The target is a Kazal-like domain-containing protein from Sophophora.

Target sequence: MHMLLNVLLVSLVLGQVSARCPERCPDTEEVVWARSPFCNAYRNKCYFDKAKCQNPELTITSKFECQKYCATSCGAVYQPTGGIYNGVLKKFSNECEKLAHSCITGETFVDI

Starting antibody Fv, numbered sequentially along each chain: VH: DVQLQESGPGLVKPSQSLSLTCTVTGYSITSDHNWNWIRQFPGNELEWMGYITYFGNTYYNPSLKSRISITRDTSKNQFFLQLNPVTTEDTATYYCARDGQRENDPGYWGQGTLVTVSA VL: DIKMTQSPSLMSASPGEKVTMTCSASSSVAFLYWYQQKPRSSPKPWIYLASKLASGVPARFSGSGSGTSYSLTISSMEAEDAATYYCQQDSSGAKTFGAGTKLEIK

Predicted structure:
Amino acid sequence: MHMLLNVLLVSLVLGQVSARCPERCPDTEEVVWARSPFCNAYRNKCYFDKAKCQNPELTITSKFECQKYCATSCGAVYQPTGGIYNGVLKKFSNECEKLAHSCITGETFVDI
Amino acid sequence: DVQLQESGPGLVKPSQSLSLTCTVTGYSITSDHNWNWIRQFPGNELEWMGYITYFGNTYYNPSLKSRISITRDTSKNQFFLQLNPVTTEDTATYYCARDGQRENDPGYWGQGTLVTVSA
Amino acid sequence: DIKMTQSPSLMSASPGEKVTMTCSASSSVAFLYWYQQKPRSSPKPWIYLASKLASGVPARFSGSGSGTSYSLTISSMEAEDAATYYCQQDSSGAKTFGAGTKLEIK
């Protein structure tokens, strides 16, 4: 009863914040694992919220359960994107490959 | 001391297939980076042809998509270019190259190999 | 495809002169690079990400720009800087190169 009510209250507050999708996120590394249906690792809650804004079915899960569902292939759309991990820029052929790499390795990137 | 070296025939007839090998030493092509083919025409124009990723995924210049194939042999640390069919307009110096992003993640180019397409 | 236009196609400079060459894109680009090429040699990575010098590149070189407009500057020309410089963009569709700026020493 109380836990269900507290979840509803938190959801209502976060729902109002989520109406304006975050555009900038801090670079703190507090990884959030989520899937719908493919697993993705997000650098922190802000990055997860940004992704959930575009995909409301995205659901937080454990790392172990999530990594069973990492993407194993991506379409051949060349749309390079990049990110910074431990101060080093890494460039990917598209967002799908960036997310697949993060899922497999647990390495999460700060947006540039 | 990462090195890339192109090899293959320097002369190919029109309508045939161009096949080149890039041999990489000092770094595994499965560890990281994108492994490119680039060519330079006699007028010095550079054209990116495509690459194969360290995962083995391929990305091609749309202008070549119907004619190009990039593959690899990870046991030999080599990647390959196939262009079929060729015309005299495919005469160029062909380079293989590793992408780089900055000084501590540098790119490397091979010395290049001239391929002439003529009857 | 994003077309890269380099200007001028040919230029000369005396030792000690400031040199600036430009690279413009037909639409905004995500990543911009510069290469130096000397005769009978492969292109060398010269400037990464518009402004970050490759290892071994003299500090007299700099790069700047964003969006559709980029430049490479040599603060004081030296004879060894005579070469052809190419810009290269990396965005959706394909990587594309400019036609190059040939820089000669007077």

All structures and binding changes here are a computational model's predictions, not measurements.

VH Y51S + VL D90Y probably leaves the binder holding the target less tightly. In the incumbent, the best design so far, VH Y51 packs against target Y78 and S93 and hydrogen-bonds to the latter, while VL D90 hydrogen-bonds to target Y78 and forms a salt bridge with target K91. Serine lacks the reach and tyrosine the charge. The mutant cannot be placed reliably, and either loss could be responsible.

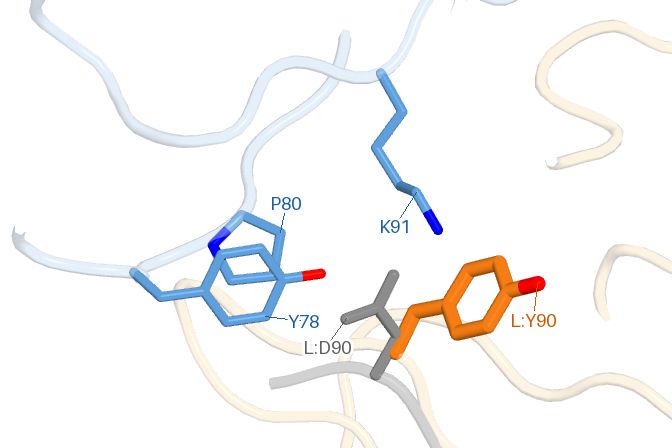
VL D90Y overlaid on the incumbent's pose near target Y78, P80 and K91, with the old side chain gray, the new one orange and target residues blue. The close-ups each come from a single predicted structure, whose polar contacts are dashed; the text goes by what most predictions agree on, which may be fewer bonds.

The VH Y54L + VH Q101T change seems to hurt predicted binding. Leucine cannot make the hydrogen bond from VH Y54 to target H101, and threonine is shorter than the glutamine lying against target K91. The new contacts are uncertain.

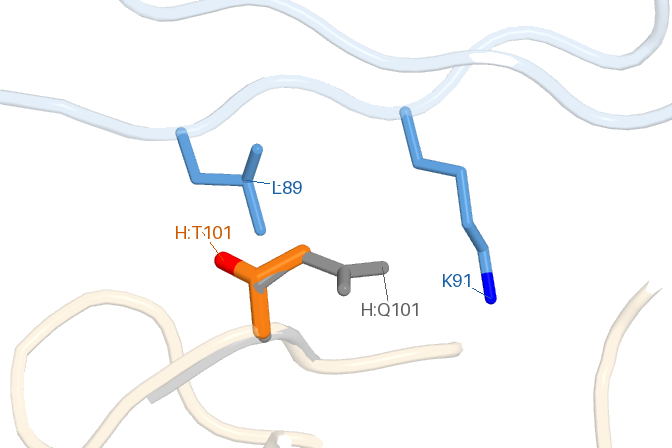
VH Q101T overlaid on the incumbent's pose beside target L89 and K91.

After VH D32L + VH Y59T, predicted affinity is lower. Leucine gives up the salt bridge to target K90. VH Y59 spreads over target A76, V77, Y78, S93 and E97 and hydrogen-bonds to target N94 and E97, a span threonine is unlikely to cover. No dependable pose emerges.

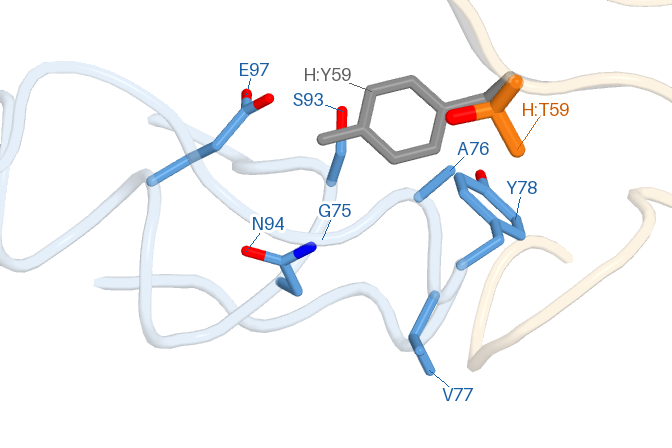
VH Y59T overlaid on the incumbent's pose among target Y78, S93, N94 and E97.

Per the model, VH Q101L probably leaves recognition of the target intact. Glutamine rests on target K91, whereas leucine only grazes target L89, K90 and K91. The glutamine side chain appears dispensable here, but a hydrophobic replacement earns nothing, so the starting design stays.

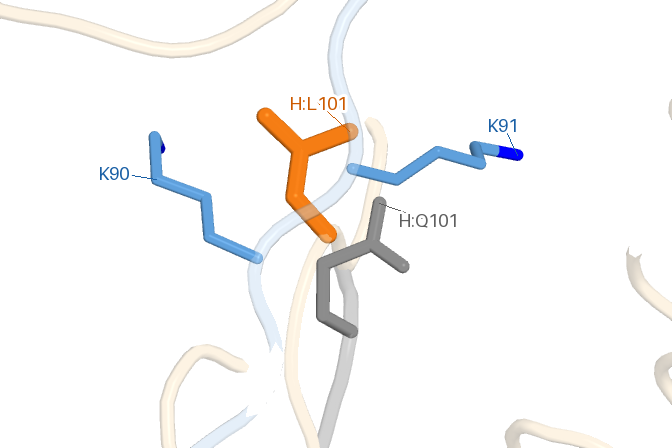
VH Q101L beside target K90 and K91, with the old binder overlaid on the new pose.

Modelled affinity decreases following VL F31T. This CDR-L1 phenylalanine sits against target P80, K91 and I112. The mutant's pose is unresolved, but a small polar residue presumably cannot replace a broad ring against the proline and the lysine's hydrocarbon stem.

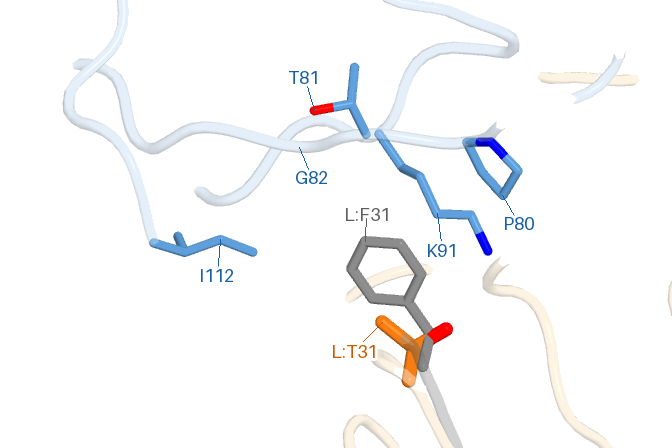
VL F31T overlaid on the incumbent's pose near target P80, K91 and I112.

Predicted binding after VL A30K + VL K95M is tentatively improved. VL A30 has no steady contact, while the new lysine reaches the backbone of target P80 with a hydrogen bond. In CDR-L3, methionine touches target Y78 more lightly than VL K95 does, but removes a positive charge close to target K91. The added bond, the relief of repulsion or both may explain the gain, which comes despite VH R102 now lying near the like-charged target K90. This mutant becomes the incumbent.

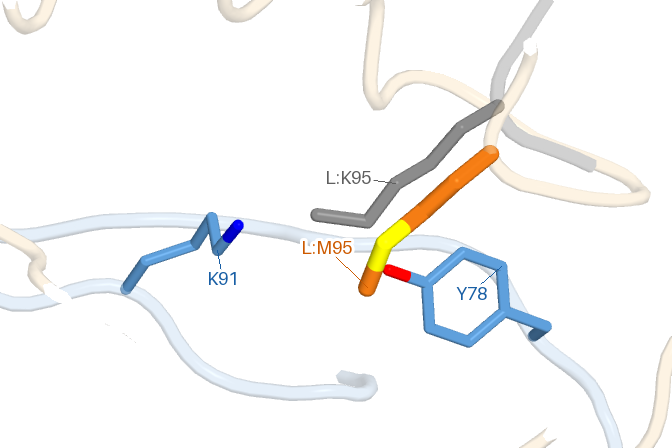
VL K95M beside target Y78 and K91.

VH N34S + VL S91P + VL G93A probably leaves the binder holding the target far less tightly. VH N34 only brushes target S93, and VL S91 is similarly loose against target Q79 and P80, but VL G93 makes a backbone-to-backbone hydrogen bond with target Y78. Adding proline and removing glycine could distort the loop presenting that bond, though no trustworthy pose confirms it.

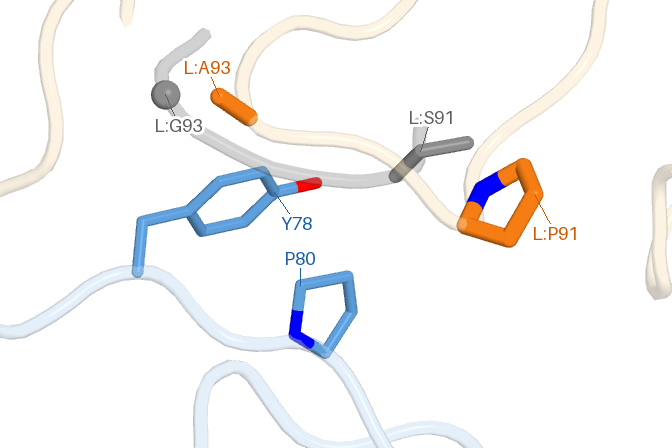
VL G93A and VL S91P near target Y78 and P80.

The VH Y59R change seems to hurt predicted binding badly, and the mutant has no reliable placement. Arginine might in principle pair with target E97, but it is a poor substitute for a ring covering target A76 to Y78 and S93. Together with the earlier threonine mutant, this suggests the site needs the tyrosine's shape as well as its hydrogen bonding.

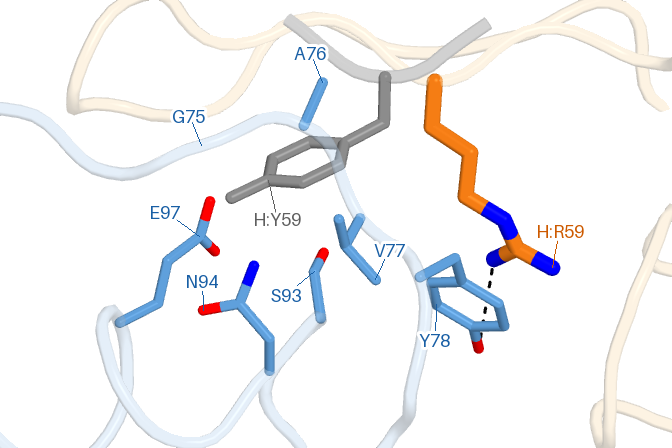
VH Y59R among target A76, V77, Y78, S93, N94 and E97.

After VH T53H + VH Y54R, predicted affinity is much lower. VH T53 lies at the edge of target S93 and E97, where histidine may be too bulky, and arginine removes the ring that packs against and hydrogen-bonds to target H101. With the pose uncertain, neither mutation can be singled out.

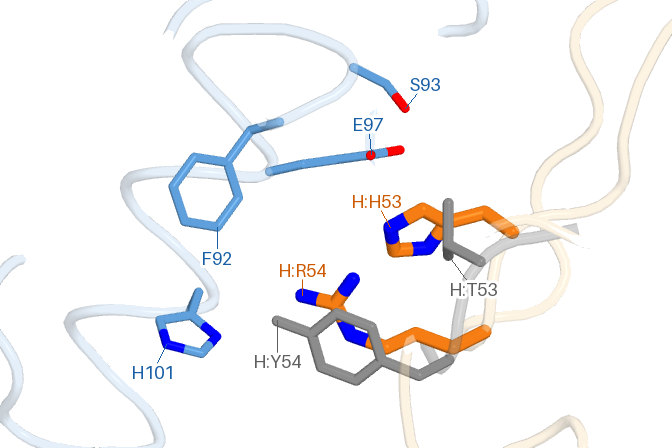
VH Y54R and VH T53H near target S93, E97 and H101.

Per the model, VL S91V + VL M95W probably impairs recognition of the target. Both original residues make only glancing contact, the serine with target Q79 and P80 and the methionine with target Y78. Larger side chains might crowd CDR-L3, but no clear pose is available to show it.

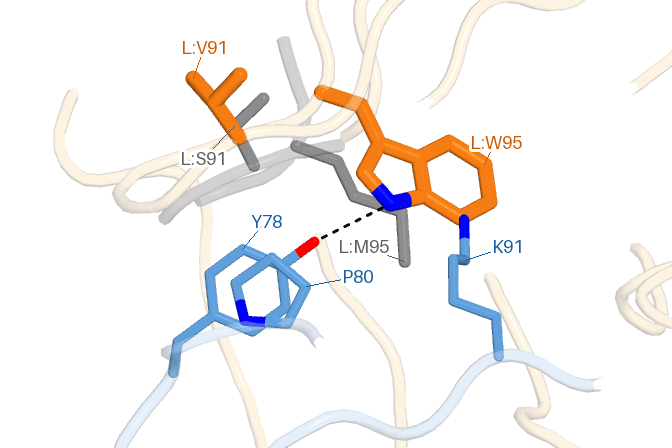
VL S91V and VL M95W near target Y78, P80 and K91.

Modelled affinity drops sharply following VH T53Q + VL A94W. The threonine skims target S93 and E97, and the alanine skims target Y78. Both replacements are larger, and the complex cannot be modelled with confidence. Light contact evidently need not mean spare room.

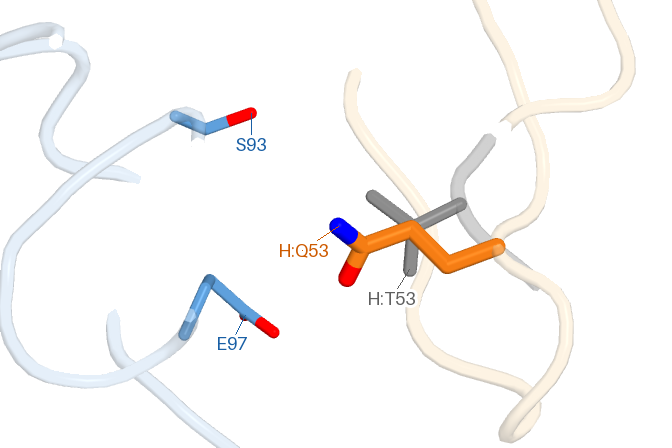
VH T53Q beside target S93 and E97.

Predicted binding after VH Q101F + VL F31Y + VL A94S is tentatively reduced. In the incumbent, VH Q101 hydrogen-bonds to the backbone of target K91, VL F31 packs against target P80 and K91, and VL A94 just reaches target Y78. The mutant swaps an amide for a ring and adds hydroxyls at nonpolar positions. Its pose is unsettled and the cause remains open.

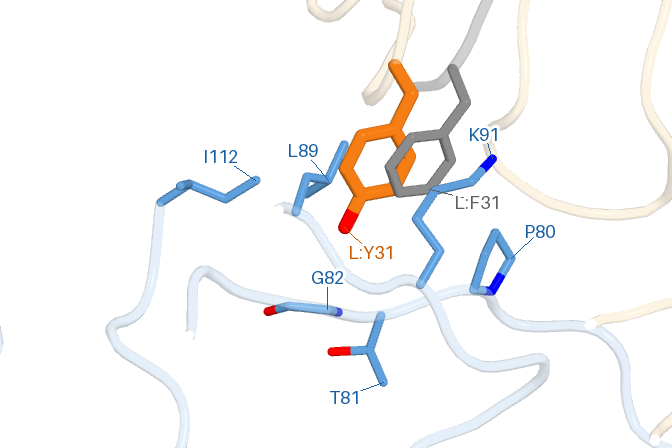
VL F31Y near target P80, T81 and K91.

VH F55L + VH N57H + VL Y33E probably leaves the binder holding the target far more tightly. At VH 55, leucine keeps phenylalanine's contact with target I104 but gives up target A100 and H101. At VH 57, histidine retains the hydrogen bond to target E97, adds one to the backbone of target T72 and leans on target S73. VL Y33E turns a hydrogen bond with target K91 into a salt bridge. That charge pairing is a plausible source of the gain, although it is not tested alone. All three mutations enter the incumbent.

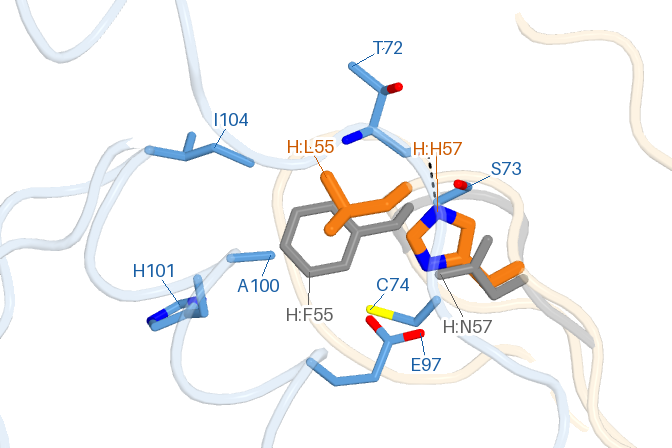
VH N57H and VH F55L near target T72, S73, E97, H101 and I104.

The VH T53N change seems to hurt predicted binding. Asparagine gains a hydrogen bond to target E97, which threonine hardly touches. Over in CDR-H3, however, VH R102 loses its salt bridge to target E107 and its packing against target K90, along with the repulsion there. The distant losses may outweigh the local gain, and the incumbent keeps its threonine.

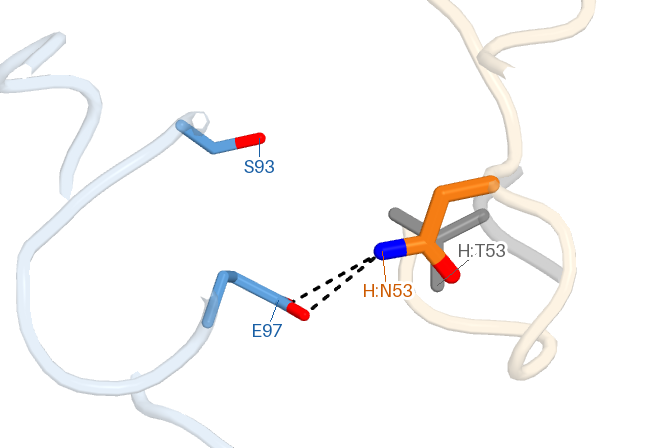
VH T53N beside target S93 and E97.

After VH H57N, predicted affinity is higher. The restored asparagine keeps the hydrogen bonds to target E97 and the backbone of target T72, adds one to the backbone of target C74, and packs against target C74 instead of S73. VH L55 also gains contact with target T72. The smaller amide appears to fit better, which suggests that the earlier large gain comes from VH F55L, VL Y33E or both. The reversion is kept.

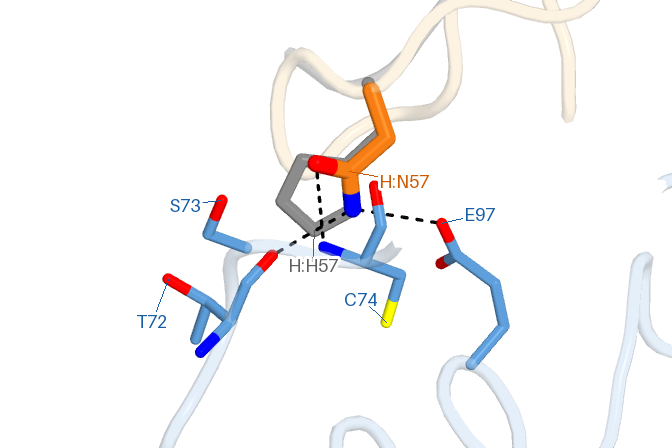
VH H57N near target T72, S73, C74 and E97.

The best design carries VH F55L + VL A30K + VL Y33E + VL K95M. It has a confidently modelled interface and is predicted to bind far better than the start.

Its sequence: VH: DVQLQESGPGLVKPSQSLSLTCTVTGYSITSDHNWNWIRQFPGNELEWMGYITYLGNTYYNPSLKSRISITRDTSKNQFFLQLNPVTTEDTATYYCARDGQRENDPGYWGQGTLVTVSA VL: DIKMTQSPSLMSASPGEKVTMTCSASSSVKFLEWYQQKPRSSPKPWIYLASKLASGVPARFSGSGSGTSYSLTISSMEAEDAATYYCQQDSSGAMTFGAGTKLEIK

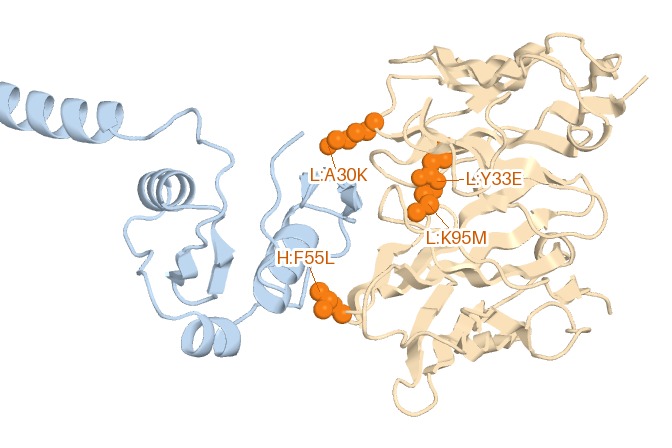
The final complex, with the target pale blue, the binder pale orange and side chains that differ from the start as orange spheres.

The predictions favor meeting the target's lysines with acids: VL E33 and VL D90 at target K91, and VH D32 at target K90, with neutral methionine at nearby VL 95. VH R102 pairs with target E107, and VL K30 reaches the backbone of target P80.

They also favor aromatic rings on the broad contacts. The clearest cases are VH Y59, across target A76 to Y78, S93 and E97, and VL F31, against target P80 and K91. VH Y51 and VH Y54 look worth keeping, though they are changed only in combinations. Toward target T72, C74, E97 and I104, the preferred pair is leucine at VH 55 and asparagine at VH 57.

The changes to avoid, on these predictions, are replacing those rings, enlarging VH T53, and adding bulk or backbone restraint around VL G93, which bonds to the backbone of target Y78. A new hydrogen bond is worth having only if the rest of the interface survives it.